The target is the bacterial transcription elongation factor GreA: MPEDQTTFLTPTAFEKLKEELEYLLTEGRRKIEERIAEARSHGDLRENADYDAAKNDQGMMEARIRQLKHILENAEVREVADTGVVEVGSVVTVVDGDGDELEYFVAPQENKAPGLLLASPTSPLGKALLGARVGDQVTYQAPGGEFTVTVEAVRPYDR

The starting nanobody, numbered sequentially rather than by an antibody scheme: QVQLQESGGGLVQAGGSLRLSCAASGSTVSRYISTWYRQAPGKQREWVATMSKFGDVAYASSVEGRFTLSRDNAKNTVYLQMNSLKPEDTAVYYCNLKSKGVDYWGQGTQVTVSS

Structure prediction before any mutation:
Amino acid sequence: MPEDQTTFLTPTAFEKLKEELEYLLTEGRRKIEERIAEARSHGDLRENADYDAAKNDQGMMEARIRQLKHILENAEVREVADTGVVEVGSVVTVVDGDGDELEYFVAPQENKAPGLLLASPTSPLGKALLGARVGDQVTYQAPGGEFTVTVEAVRPYDR
Amino acid sequence: QVQLQESGGGLVQAGGSLRLSCAASGSTVSRYISTWYRQAPGKQREWVATMSKFGDVAYASSVEGRFTLSRDNAKNTVYLQMNSLKPEDTAVYYCNLKSKGVDYWGQGTQVTVSS
Repeated sequence: MPEDQTTFLTPTAFEKLKEELEYLLTEGRRKIEERIAEARSHGDLRENADYDAAKNDQGMMEARIRQLKHILENAEVREVADTGVVEVGSVVTVVDGDGDELEYFVAPQENKAPGLLLASPTSPLGKALLGARVGDQVTYQAPGGEFTVTVEAVRPYDR
Repeated sequence: QVQLQESGGGLVQAGGSLRLSCAASGSTVSRYISTWYRQAPGKQREWVATMSKFGDVAYASSVEGRFTLSRDNAKNTVYLQMNSLKPEDTAVYYCNLKSKGVDYWGQGTQVTVSS
């Protein structure tokens, strides 16, 4: 399906996922293959259970490897332009109905960063923020009901 | 109006875990921006983690991956799960709830991580 074809990544998120992939392709595979080989070499009932667990872990690791390759192959690592319009990669300051300020990074989950609340582009808040400008009021549905926030500032993420 | 009671602090060896609780009375915790801060002796107060009214969470870089902020609306309590604790995490931890420009603070709970 066409979803997941392009993923915005900050440079830091890109390097983090790249390091994880390198580890899994080298040390991760070596360690799991050693566990499998050890489990097979002893041939007792406990060893059979260890073999089954190791094979399951191998399957999950190989699935993660495929996921990481896909994400990294389709990653968009780019500067976000300062257009004044909220887009994927924008940092948005909002003020809620109580006058409380919060700062959100509008980006896919892979980009979570220390110090920033994340608003996924697919979440109700993220969808409502996309395309907004400073001064706009946006309304979105949350479990607690309908909420309105005012966009106070928009800037591109620059780290 | 809103009263906060922190608990769950204590002495733990490096590598250990603690769960801090911030129990609220007088109002529902989900109506607030929830924040944990910490202050070590001789240092400025440090932001640790924030949860929006909608449940989105952000962490300081020093605790990302080790700490988890959560909320239990039935118990009207905010939790900070602290794993893989280090001596540098030693501090008094403070819970803050904020709404309508007003901050509510607890008295703090001491966390001490022995090396």

Every structure here, and every call on whether binding rises, falls or holds steady, comes from computation rather than measurement.

What does S99R do in the nanobody's CDR3?

Prediction: The replacement is predicted to be neutral. Serine only brushes GreA's D98 and D100, whereas arginine rests against D98 and forms a salt bridge with it. A positive charge suits this acidic patch, but the cost of desolvating and ordering a long side chain may cancel the benefit. The starting sequence remains the working design.

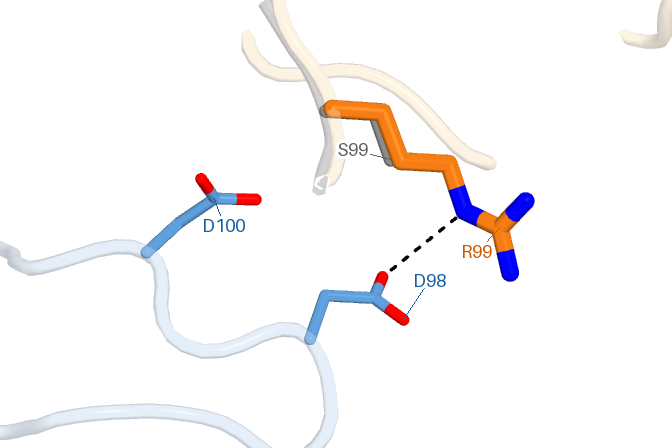
S99R beside GreA's D98 and D100, with the old side chain in gray, the new one in orange and target residues in blue. These views use one predicted model apiece and draw its polar contacts as dashes; the description keeps to bonds found in a majority of the models.

How does S52Y, in CDR2, fare?

Prediction: It is expected to hurt badly. The nanobody's S52 hydrogen-bonds to Y104 on a GreA strand, and with tyrosine in its place the complex cannot be modelled reliably. The ring probably needs more room than the site offers. S52 stays.

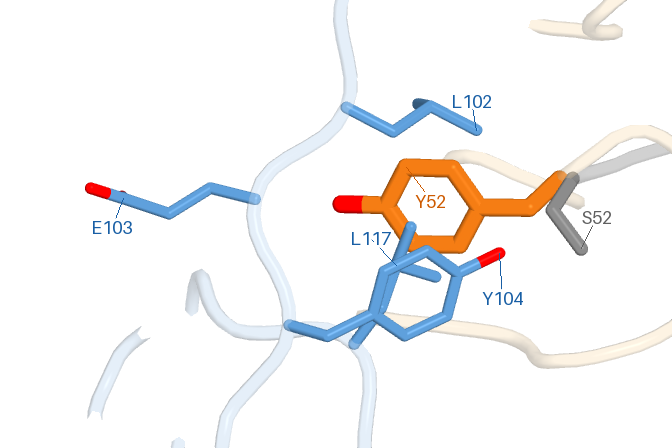
S52Y laid onto the earlier design's pose, with GreA's L102, E103, Y104 and L117.

What happens with I33F/K100F, in CDR1 and CDR3?

Prediction: Computed binding goes down sharply. In the working design, I33 lies against GreA's D100 and L102, while the nanobody's K100 contacts the target's D98 and makes a backbone hydrogen bond to its D100. The variant has no dependable placement. Crowding at position 33 and the loss of a positive charge beside the acidic patch are both plausible causes, but they cannot be separated.

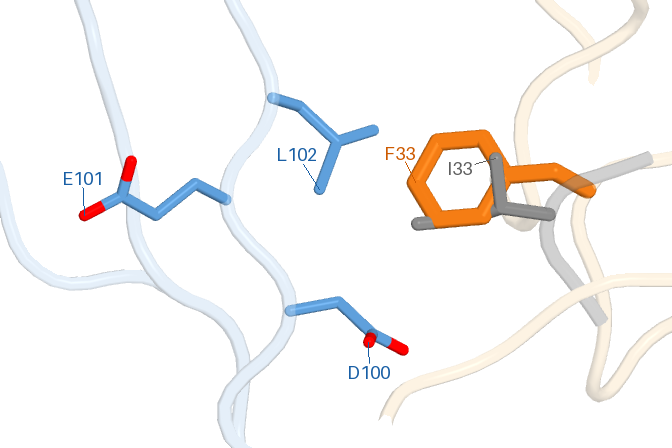
I33F with GreA's D100, E101 and L102.

What is the effect of S52H?

Prediction: This variant is predicted to be deleterious. Histidine can form hydrogen bonds, but the modelled arrangement is too uncertain to show whether it inherits serine's bond to GreA's Y104. As with tyrosine, a ring may be too bulky here.

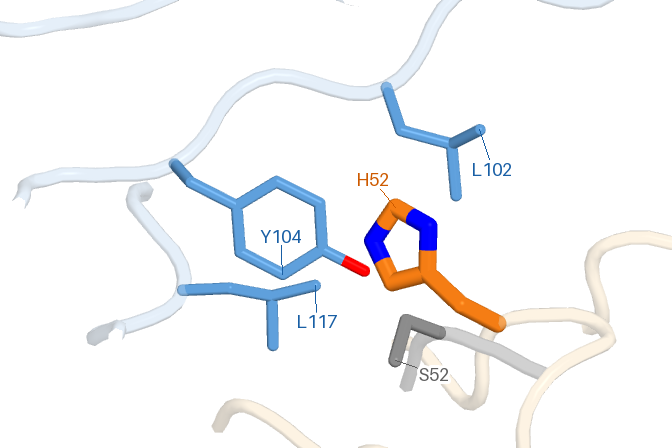
S52H among GreA's L102, Y104 and L117.

What about S52F?

Prediction: The result is a large predicted loss. Phenylalanine has no hydroxyl to offer GreA's Y104, and no trustworthy binding position emerges. The target's nearby L102 and L117 might seem good partners for a hydrophobic ring, but matching chemistry is of little use if, as seems likely, the ring does not fit.

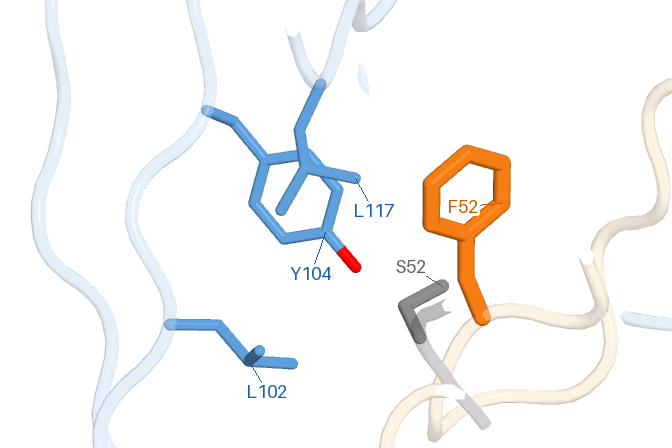
S52F with GreA's L102, Y104 and L117.

How do T50D/G101A, in CDR2 and CDR3, act together?

Prediction: The pair is expected to hurt. The nanobody's T50 grazes GreA's L117, and its G101 makes a backbone hydrogen bond to the target's D100. After the replacements, the model cannot place the binder with confidence. Aspartate would put a charge beside a leucine, and alanine could restrict a backbone shape that glycine allows, so either may be responsible. The working design is still the starting sequence.

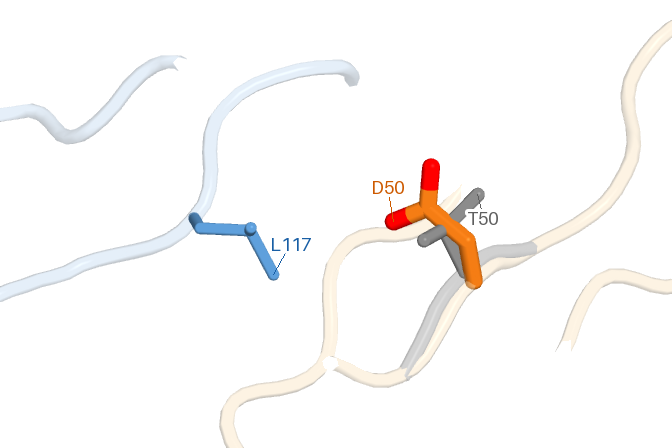
T50D superimposed on the earlier design's pose, beside GreA's L117.

What does F54P do in CDR2?

Prediction: It is predicted to be beneficial. Phenylalanine lies against GreA's Y140 and F147, and proline keeps only the F147 contact. Elsewhere, the nanobody's K53 gains packing against the target's D100, while its A58 loses contact with the target's G115. Because proline restricts the backbone, it may hold CDR2 in a shape that seats K53 better against the acidic patch. F54P enters the working design.

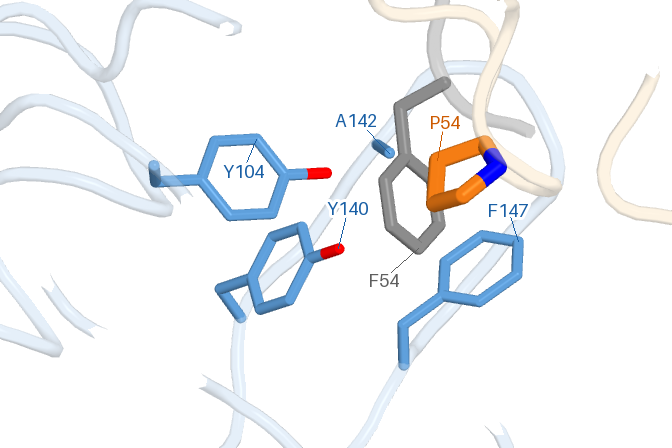
F54P with GreA's Y104, Y140, A142 and F147.

What comes of V57I/S99R on this background?

Prediction: Computed binding goes up. R99 again turns serine's glancing approach into packing and a salt bridge with GreA's D98. In CDR2, I57 only skims the target's L117, as valine did. S99R alone was neutral in the starting sequence, so the improvement could come from isoleucine, from the combination, or from arginine behaving differently once P54 is present. Both replacements are carried forward, making the working design F54P/V57I/S99R.

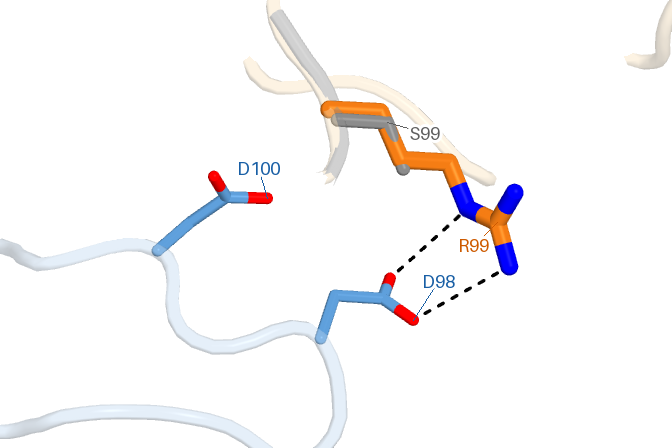
S99R in the V57I/S99R variant, with GreA's D98 and D100.

How does the working design respond to S52Q?

Prediction: The replacement is predicted to be strongly deleterious. By now S52 sits only lightly against GreA's L102, Y104 and L117. Glutamine presses against the target's L102, E103 and L117 and hydrogen-bonds to the E103 backbone, but the nanobody shifts. Its W47, K53 and D56 gain contacts with GreA's P114, L102 and L117, respectively. Meanwhile its I33 leaves the target's D100, K53 loses the salt bridge to D98, and P54 parts from F147. The longer side chain appears to make room for itself by displacing more valuable contacts, so serine is retained.

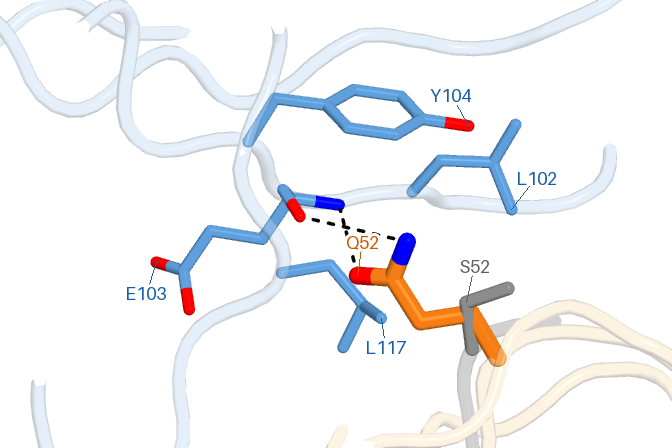
S52Q with the old binder laid onto the new pose, showing GreA's L102, E103, Y104 and L117.

What follows from D56W/I57V in CDR2?

Prediction: This is a predicted loss. The nanobody's D56 rests against GreA's Y104 and hydrogen-bonds to it. Tryptophan gives up that bond, spreads across the target's Y104, L125 and Y140, and bonds to its L118 backbone instead. The binder's P54 also gains contact with Y140, and position 57 remains at the fringe of GreA's L117. The missing Y104 bond may outweigh the added contact, although the return to valine could also contribute. Neither replacement is kept.

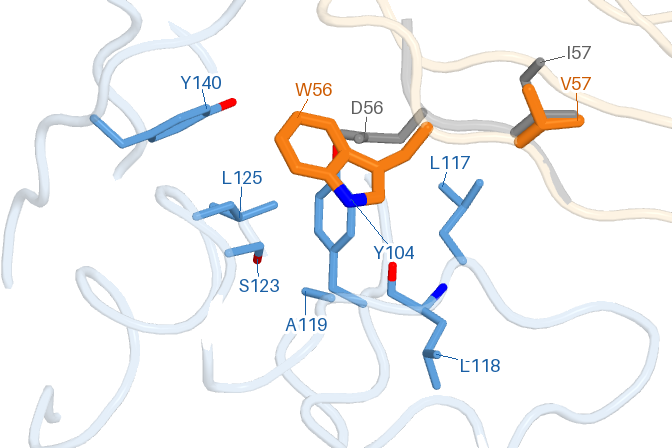
D56W/I57V with GreA residues including Y104, L117, L118, L125 and Y140.

What is the effect of R31Y, in CDR1?

Prediction: Computed binding stays about level. Arginine and tyrosine alike make only marginal contact with GreA's D98. Position 31 seems too peripheral for its charge to matter much, and the working design keeps R31.

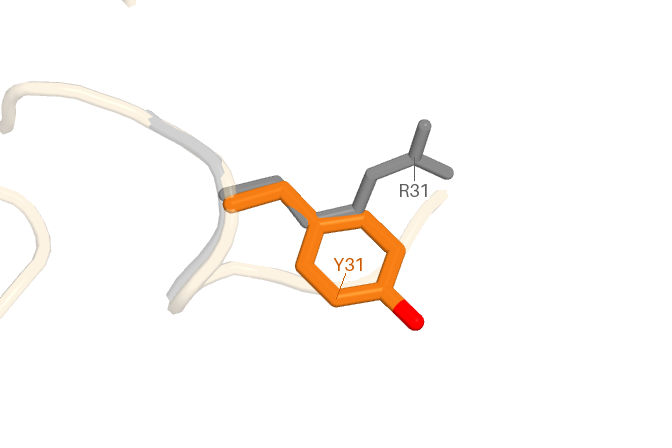
R31Y, with no target residue close enough to be drawn.

How does P54R fare?

Prediction: It is expected to hurt. Proline contacts GreA's F147, while arginine extends to L125 and Y140 as well. Like the original phenylalanine, it reaches more of the target yet does less well, which suggests that proline's value lies in its compactness or its hold on the loop. A charge among these largely nonpolar side chains may add a further cost. P54 stays.

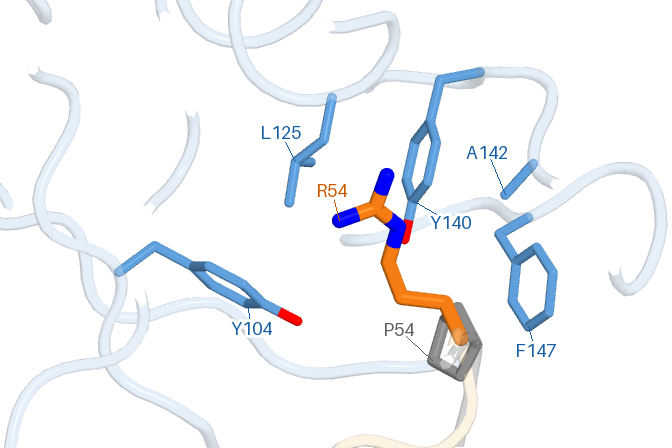
P54R with GreA's Y104, L125, Y140, A142 and F147.

What happens with S52L?

Prediction: Computed binding falls steeply. Serine's light contacts with GreA's L102, Y104 and L117 give way to a complex with no reliable arrangement. Aromatic, polar and aliphatic replacements larger than serine have all been predicted losses, which points to size as the likely shared problem.

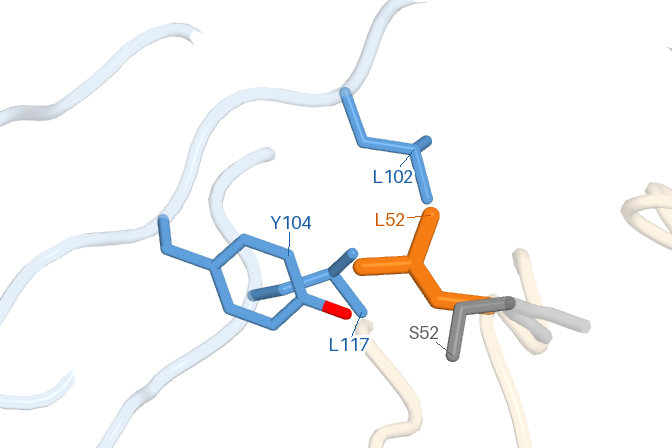
S52L overlaid on the earlier design's pose, with GreA's L102, Y104 and L117.

What about S52G/Y59F, both in CDR2?

Prediction: The variant is predicted to be deleterious. Of serine's faint contacts with GreA's L102, Y104 and L117, glycine retains only L102. The nanobody's F59 brushes the target's P114 and G115 just as tyrosine did. These small differences do not explain the result. Glycine may loosen the loop, or the tyrosine hydroxyl may matter, and neither replacement is adopted.

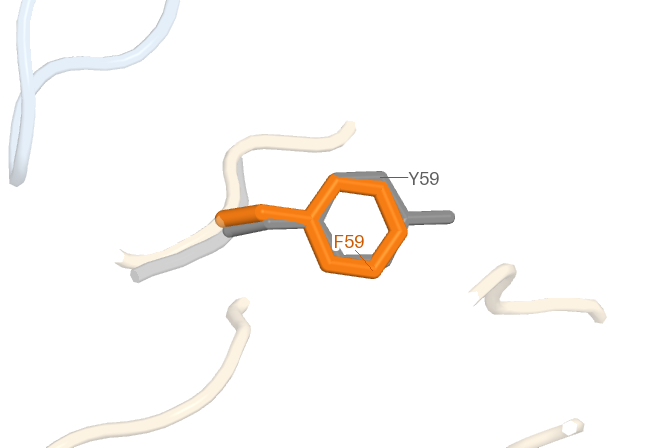
Y59F, with no GreA residue near enough to be shown.

What do I57P/Y59W do together?

Prediction: They give a predicted loss. Proline, like isoleucine, scarcely reaches GreA's L117. Where tyrosine lay lightly beside the target's P114 and G115, W59 forms a hydrogen bond between its own backbone and that of G115. The contacts alone do not account for the decline. Proline may distort the end of CDR2, or tryptophan may be awkward to accommodate. The working design is unchanged.

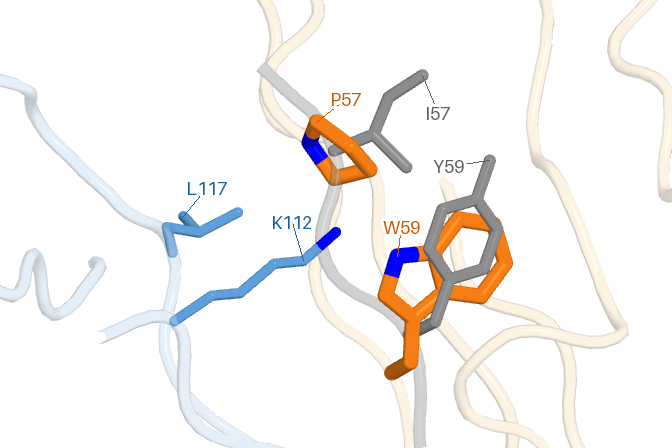
I57P/Y59W with GreA's K112 and L117.

Which design comes out best overall?

Prediction: F54P/V57I/S99R is a large predicted gain over the starting nanobody, with an interface modelled at moderate confidence.

Its sequence is: QVQLQESGGGLVQAGGSLRLSCAASGSTVSRYISTWYRQAPGKQREWVATMSKPGDIAYASSVEGRFTLSRDNAKNTVYLQMNSLKPEDTAVYYCNLKRKGVDYWGQGTQVTVSS

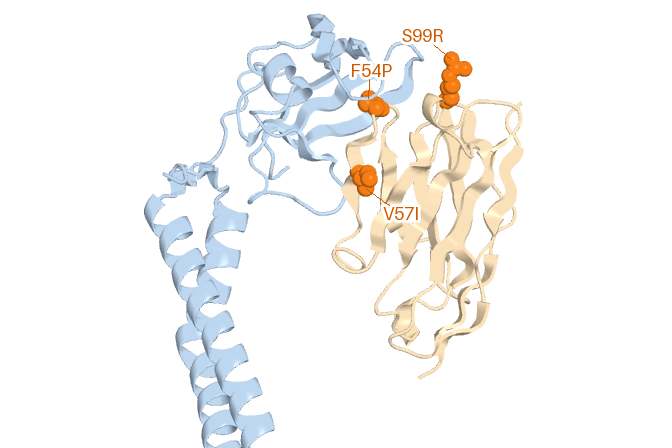
The whole final complex, with GreA in pale blue, the nanobody in pale orange and the side chains that differ from the start as orange spheres.

What does GreA want from a binder?

The predictions favor positive side chains facing the target's acidic D96, D98 and D100. The nanobody's K53 forms salt bridges across that patch, R99 pairs with D98, and K100 lies against the same aspartate. The backbones of the binder's K100 and G101 hydrogen-bond to GreA's D100, while its aliphatic I33 covers the target's D100 and L102.

In CDR2, the predictions favor compact residues: serine at 52, proline at 54 against GreA's F147, aspartate at 56 hydrogen-bonded to its Y104, and alanine at 58 against its L117. The evidence is most direct for positions 52 and 54. D56 and I57 were changed only alongside other replacements, and A58 was never varied. The framework, also untested, completes the modelled interface, with W47 and S61 meeting the target's G115 and P114, and E64 forming a salt bridge with its K112.

The clearest thing to avoid is a larger side chain at position 52, followed by giving up proline at 54. The predictions also disfavor I33F/K100F, T50D/G101A, D56W/I57V, S52G/Y59F and I57P/Y59W, though only as pairs. Extra contact from bulky CDR2 residues repeatedly fails to improve computed binding, and the favored design combines a compact CDR2 with well-placed charges at the acidic patch.